A tryptophan sits at the center of a helical patch on the target, a DUF7079 domain-containing protein from Pseudomonas. All three helices of a 78-residue minibinder meet it, amid further tryptophans and leucines.

Target sequence: MTPEQRHNVRALLSESFVDSWVDYAWIARELEPFDLAELKRIFYEEVAPVCYYNIVAPVPPVWTGFEPVSLNEEIEELLEARRRNPLRRHWDRLWAATWIRLWSQECWDAIHQACLAQRQA

Starting binder: SDNELLTEAEREGLAKIARMSAEKIKTFKLTPEQKKELAAMARDIADKLESGEISTVGEHLKAGEKILKAHEEMKAKN

Co-folded model of the target and the binder:
Amino acid sequence: MTPEQRHNVRALLSESFVDSWVDYAWIARELEPFDLAELKRIFYEEVAPVCYYNIVAPVPPVWTGFEPVSLNEEIEELLEARRRNPLRRHWDRLWAATWIRLWSQECWDAIHQACLAQRQA
Amino acid sequence: SDNELLTEAEREGLAKIARMSAEKIKTFKLTPEQKKELAAMARDIADKLESGEISTVGEHLKAGEKILKAHEEMKAKN
Repeated sequence: MTPEQRHNVRALLSESFVDSWVDYAWIARELEPFDLAELKRIFYEEVAPVCYYNIVAPVPPVWTGFEPVSLNEEIEELLEARRRNPLRRHWDRLWAATWIRLWSQECWDAIHQACLAQRQA
Repeated sequence: SDNELLTEAEREGLAKIARMSAEKIKTFKLTPEQKKELAAMARDIADKLESGEISTVGEHLKAGEKILKAHEEMKAKN
């Protein structure tokens, strides 16, 4: 996966965190070239930690979509923070591997099921 | 390392998060019985963090995997 492809994949995956109608069939078509295990890693390790606030807030602040440039900037800052700070990486492992993942499972399942349906058609 | 002890601050923060998750579970696409069971699991994790029964990184990760698996199984039954 090229850096440009990864940026687009992140934006596609972030659509599942929006509290409005989401075209999962279209997202799945765009994600077809990529391995599902890799998509799952990007979803939980990169996208969910930046986007989870939209599904836990009483009134979701983002309802039309995450802006791709800003989204990718936030993800790169997160990844840089993890590289530079072992305590941040440790905390993220505890927090993201459990609770963020629990909260975002429905979002991932929507994408995953659409991808499975697309790949069987 | 998974054998590494959680700090008191980490246990406190994770316990708060677990209790918040019990409230968030009310919005999940599950039956009322399933929501009650899953929320009880989240509160049990919070209690164990506060008591020190969950005291290491690995113990917390294992408890997290248990609740994640329970959620997956509940969804498969629906």

Every structure and every effect on binding here comes from computation, not experiment. Mutations are always in the binder, and each variant is made from and compared with the parent, the best design so far.

What consequence does tyrosine in place of Ser21 have for binding?

Predicted binding becomes far weaker. From helix 1, the serine nestles against the target's Trp99 and Trp103 and hydrogen-bonds to the latter. The variant has no reliable modelled complex, perhaps because a ring cannot fit there.

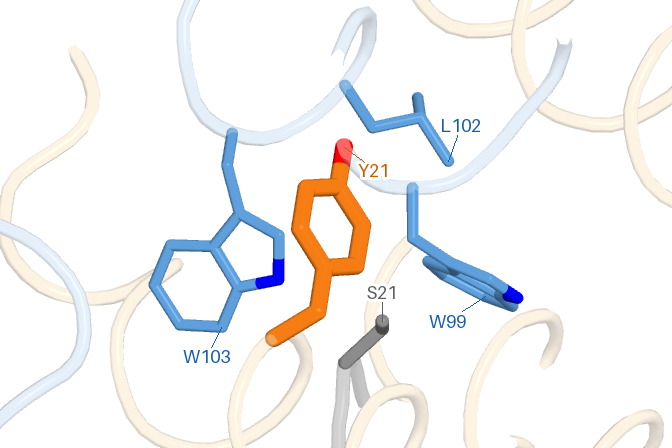
Tyrosine (orange) in place of Ser21 (gray), with the target's Trp99, Leu102 and Trp103 (blue). Here and below, any dashes link polar atoms that lie close in one sampled model; the description keeps to bonds found in a majority of the models.

Suppose the binder has tyrosine in place of Ala18. What happens to binding?

It is expected to weaken sharply. One turn from Ser21, the alanine's methyl group rests on the target's Trp99. Tyrosine probably crowds that spot, though no dependable structure shows how.

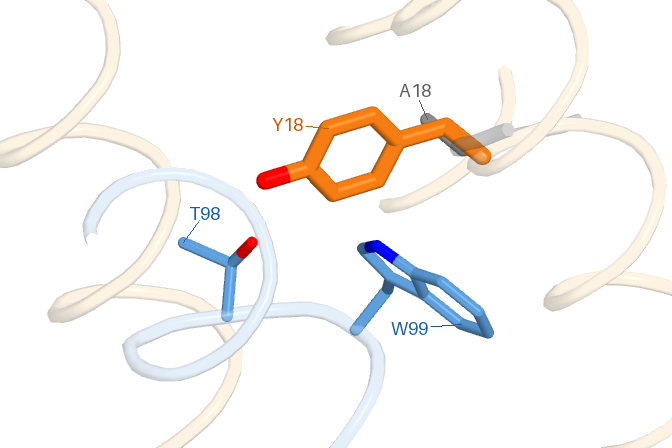
Tyrosine in place of Ala18, with the target's Thr98 and Trp99.

Up, down or flat: how does tryptophan in place of His60 move binding?

Down, by prediction. This helix 3 histidine touches the target's Leu94 and hydrogen-bonds to its Trp99. Tryptophan still touches both but bonds to the Leu94 backbone instead, while the binder's Ile67 reaches Trp99. The lost bond or added bulk may outweigh these gains.

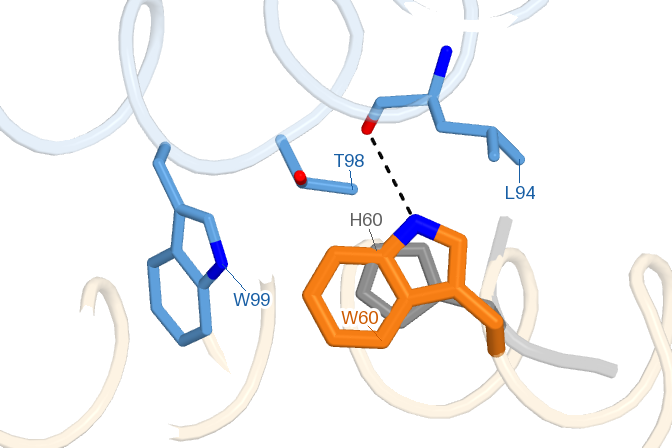
Tryptophan in place of His60, with the target's Leu94, Thr98 and Trp99.

Would a variant with arginine in place of Glu10, leucine in place of Ala18 and proline in place of Leu68 beat the parent?

It is predicted to fall far short. The original residues touch the target at Trp91, at Trp99 and around Leu102, respectively, and the variant cannot be placed reliably. Proline may disrupt helix 3, but no mutation is isolated here.

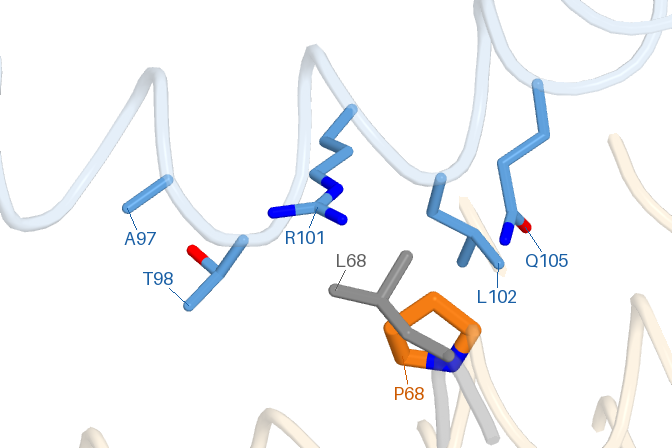
Proline in place of Leu68, overlaid on the parent's pose by the target's Arg101, Leu102 and Gln105.

Is a variant with valine in place of Leu14, asparagine in place of Phe28 and threonine in place of Leu68 affinity-enhancing, affinity-reducing or neutral?

Strongly affinity-reducing, as computed, with no trustworthy complex. In the parent, Leu14 covers the target's Trp91 and Leu94, while Phe28 and Leu68 share the target's Leu102. Smaller or more polar replacements plausibly strip away this hydrophobic cover.

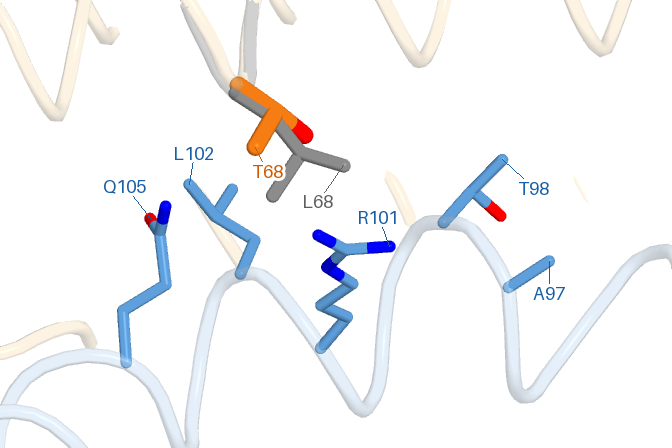
Threonine in place of Leu68, overlaid on the parent's pose by the target's Arg101, Leu102 and Gln105.

Can you tell whether leucine in place of His60 helps or harms the interface?

Predicted binding suffers badly, and the binder's placement becomes uncertain. Although the target's Leu94 and Trp99 are hydrophobic neighbors, leucine offers neither histidine's flat ring nor its hydrogen bond, and either could matter.

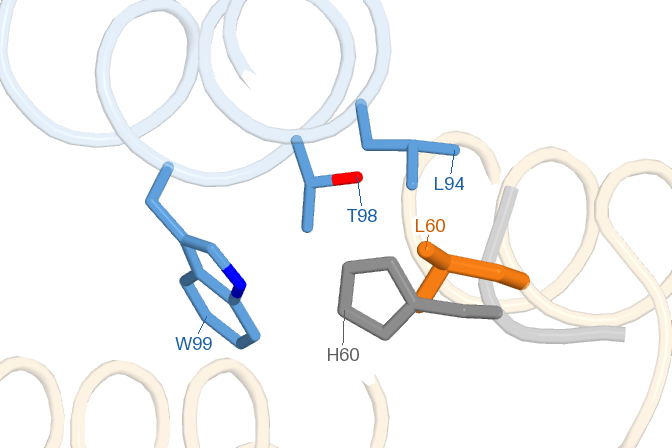
Leucine in place of His60, with the target's Leu94, Thr98 and Trp99.

What does valine in place of Leu6 do to binding?

Predicted binding is essentially unchanged. Both side chains reach the target's Leu94 from the loop before helix 1, so the shorter one apparently suffices. The binder's Glu4 also picks up the target's His90.

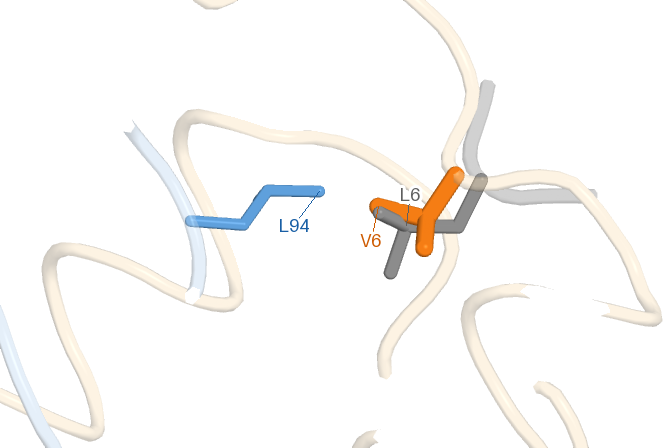
Valine in place of Leu6, with the target's Leu94.

Suppose the binder carries glutamine in place of Glu10, leucine in place of Ala18 and isoleucine in place of Ser21. What follows?

Modelled binding weakens greatly, leaving no credible arrangement. These helix 1 positions originally line the target's Trp91, Trp99 and Trp103. Enlarging two small residues probably obstructs the fit, though their effects cannot be separated from glutamine's.

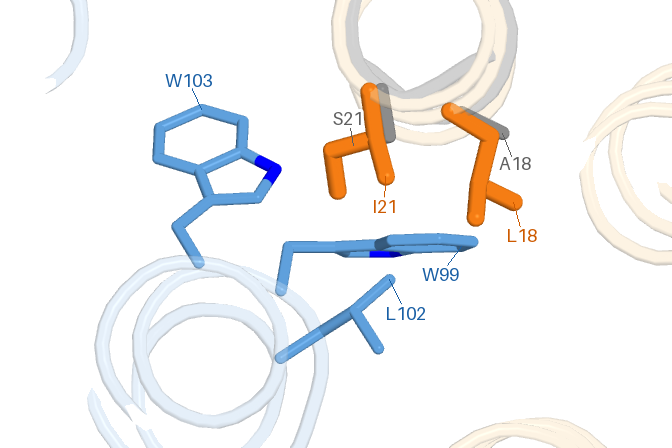
Isoleucine in place of Ser21 and leucine in place of Ala18, overlaid on the parent's pose by the target's Trp99 and Trp103.

With only leucine in place of Ala18, is binding up, down or flat?

Far down, in the prediction. Losing alanine's close fit against the target's Trp99 leaves the complex unresolved. This mutation alone could therefore account for both earlier variants containing it.

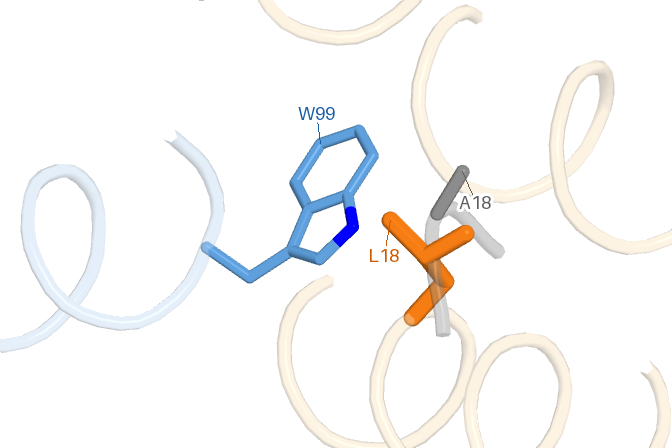
Leucine in place of Ala18, with the target's Trp99.

Assuming a variant is built with leucine in place of Ser21, does it beat the parent?

It is expected to trail far behind. Leucine touches the target's Trp99, Leu102 and Trp103 but forfeits serine's hydrogen bond. That Leu102 also loses the binder's Phe28 while gaining Ile67. As with tyrosine, extra bulk seems a poor exchange for a small hydrogen-bonding group.

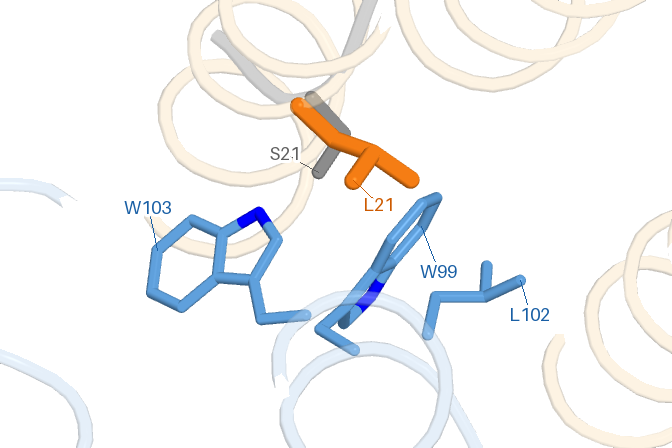
Leucine in place of Ser21, with the target's Trp99, Leu102 and Trp103.

How would you classify tyrosine in place of His60: enhancing, reducing or neutral?

Affinity-enhancing, as modelled, and this variant becomes the parent. Tyrosine hydrogen-bonds to both the target's Trp99 and its Leu94 backbone. Histidine and tryptophan each make only one of these bonds and leucine's side chain can make neither, which may explain the advantage. Elsewhere, the binder's Glu10 meets Leu94, and its Glu65 forms a salt bridge with the target's Arg101.

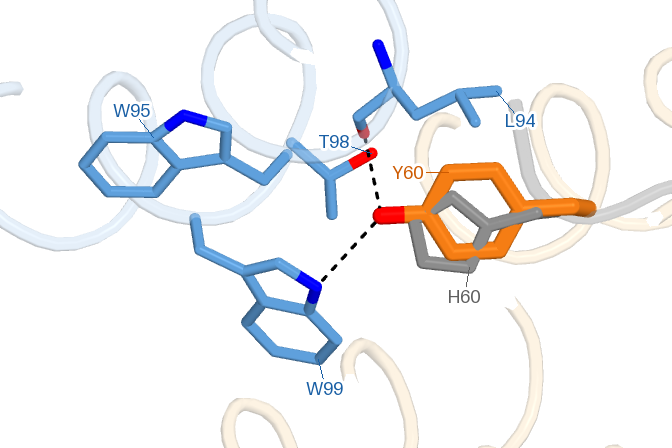
Tyrosine in place of His60, with the target's Leu94, Trp95 and Trp99.

Can you say whether glutamine in place of Glu65 affects the interface's strength?

Predicted binding holds about level. The helix 3 salt bridge to the target's Arg101 disappears, and glutamine only grazes the target's Ala97, suggesting that the charge pair contributes little. The parent keeps glutamate.

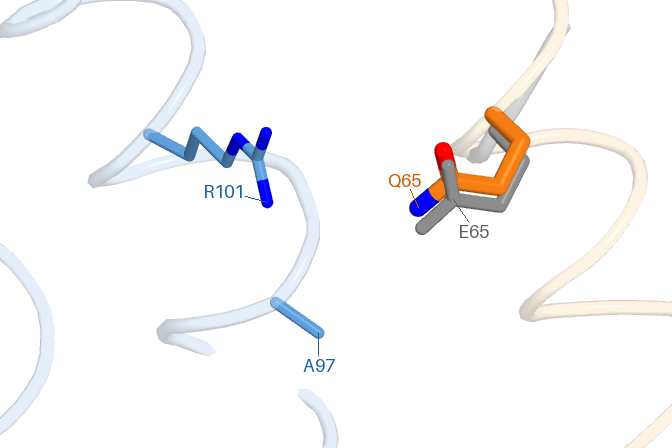
Glutamine in place of Glu65, with the target's Ala97 and Arg101.

What consequence does glutamine in place of His71 have?

Almost none for computed binding, so histidine stays. Both helix 3 residues lie against the target's Leu102 and Gln105, and the hydrogen bond moves from Gln105 to the Leu102 backbone. The trade appears even, although the binder's Ile25 and Ile67 also gain contact with Leu102.

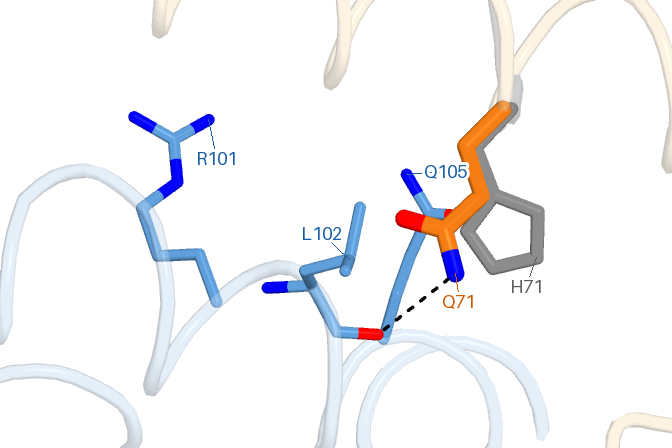
Glutamine in place of His71, with the target's Leu102 and Gln105.

Suppose serine in place of Lys29, phenylalanine in place of Leu61 and aspartate in place of Glu65 arrive together. What happens?

Binding is predicted to improve, and all three carry forward. On helix 3, Leu61 only skims the target, whereas phenylalanine lies against its Arg93 and Leu94. In the loop, serine replaces lysine's salt bridge to the target's Glu106 with hydrogen bonds. Aspartate gives up the bridge to the target's Arg101 and finds no lasting partner, while the binder's Lys75 reaches Glu106. The new aromatic packing may help, but credit belongs to the set.

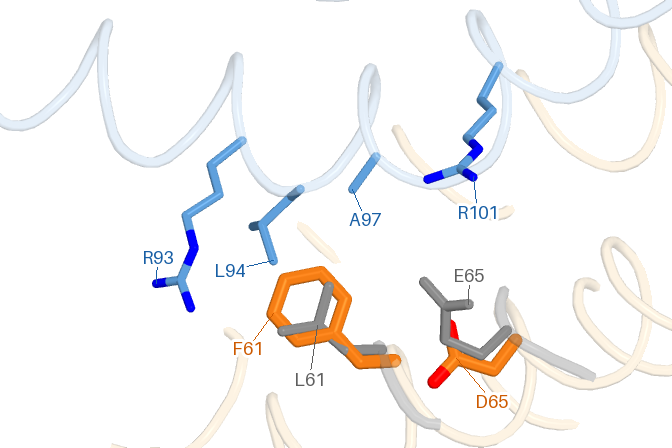
Phenylalanine in place of Leu61 and aspartate in place of Glu65, with the target's Arg93, Leu94 and Arg101.

Up, down or flat: where does methionine in place of Lys75 take binding?

Up, by computation, making this the new parent. Near the end of helix 3, lysine touches the target's Glu106 and pairs with its Asp109. Methionine lies along both and the target's Gln105, which gains a hydrogen bond from the binder's Leu68 backbone. Broader packing seems worth more than the salt bridge.

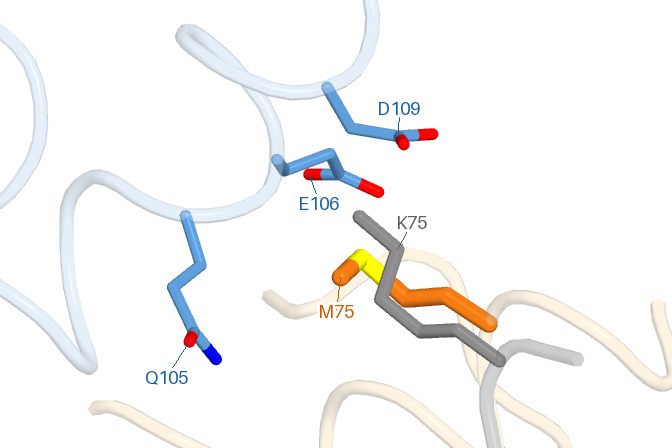
Methionine in place of Lys75, with the target's Gln105, Glu106 and Asp109.

Would tryptophan in place of Phe28, alanine in place of Leu68 and valine in place of Glu72 together beat the parent?

They fall far short in predicted binding, with no convincing complex. Phe28 normally meets the target's Leu102 and Trp103, Leu68 covers its Arg101 and Leu102, and Glu72 merely brushes its Gln105. Crowding in the loop and a gap under helix 3 are both possible causes.

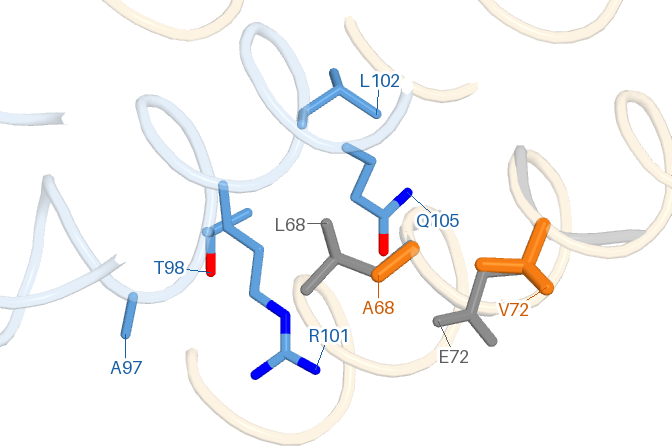
Alanine in place of Leu68 and valine in place of Glu72, overlaid on the parent's pose by the target's Arg101, Leu102 and Gln105.

How would you classify a variant with threonine in place of Ala18, leucine in place of Ile67 and lysine in place of Met75?

Strongly affinity-reducing, by prediction, and its docking is uncertain. Ile67 has only glancing contact in the parent. Branching beside the target's Trp99 and undoing methionine's packing are likelier causes, though their shares are unknown.

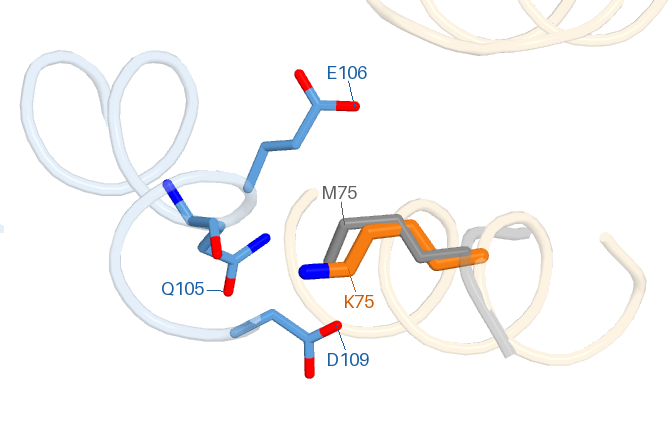
Lysine in place of Met75, overlaid on the parent's pose by the target's Gln105, Glu106 and Asp109.

Can you tell whether isoleucine in place of Leu14, methionine in place of Ala18 and methionine in place of Leu38 help or harm the interface?

Modelled binding suffers severely, and no clear pose emerges. Leu14 ordinarily fits against the target's Trp91, Leu94 and Trp95, while Leu38 scarcely reaches the target. Isoleucine may fit poorly, but enlarging Ala18 is again suspect.

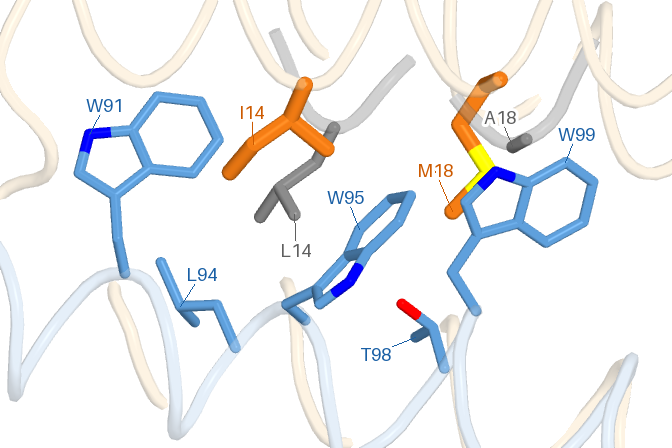
Isoleucine in place of Leu14 and methionine in place of Ala18, with the target's Trp91, Leu94, Trp95 and Trp99.

What does phenylalanine in place of Leu38 do to binding?

Predicted binding becomes far weaker, without a reliable complex. This helix 2 leucine only grazes the target's Leu102, so its contacts do not explain the result. The ring might disturb the binder's own core.

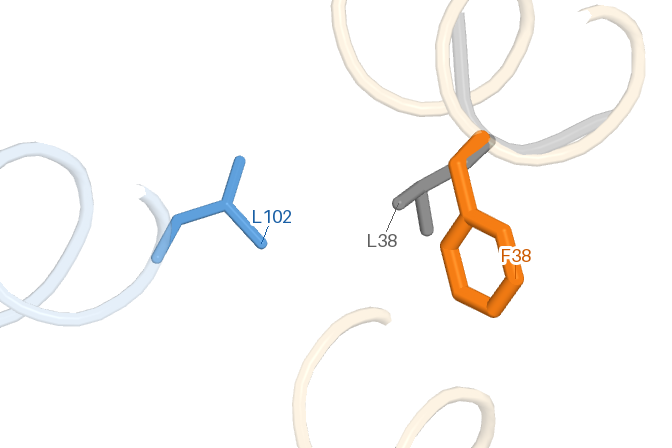
Phenylalanine in place of Leu38, overlaid on the parent's pose by the target's Leu102.

The best design, predicted to bind far better than the start, carries Ser29, Tyr60, Phe61, Asp65 and Met75: SDNELLTEAEREGLAKIARMSAEKIKTFSLTPEQKKELAAMARDIADKLESGEISTVGEYFKAGDKILKAHEEMMAKN

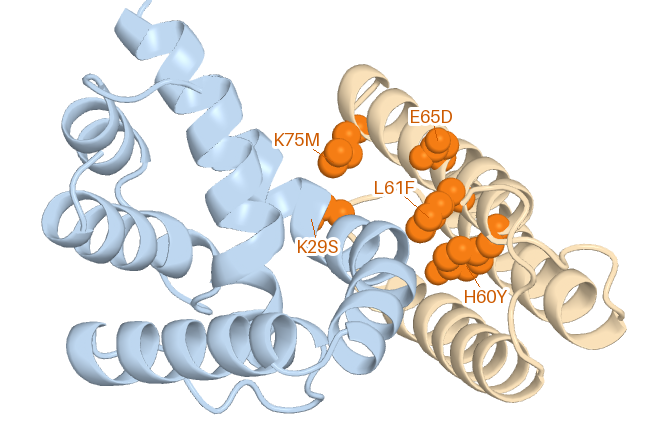
The final complex, with the target pale blue, the binder pale orange and the mutated side chains as orange spheres.

The predictions favor a binder with small residues, Ala18 and a hydrogen-bonding Ser21, against the target's Trp99 and Trp103. Around them, the binder's Leu14, Ile17, Phe28 and Leu68 supply hydrophobic cover, and its Tyr60 bonds to both the target's Trp99 and its Leu94 backbone. Methionine is favored over lysine at binder position 75, and Ser29, Phe61 and Asp65 are favored as a group. Binder positions 6, 65 and 71 tolerate the modest changes tried, and the salt bridges to the target's Arg101 and Asp109 appear dispensable. The predictions argue against enlarging binder positions 18 or 21, putting leucine or tryptophan at 60 or phenylalanine at 38, and shrinking several hydrophobic contacts at once.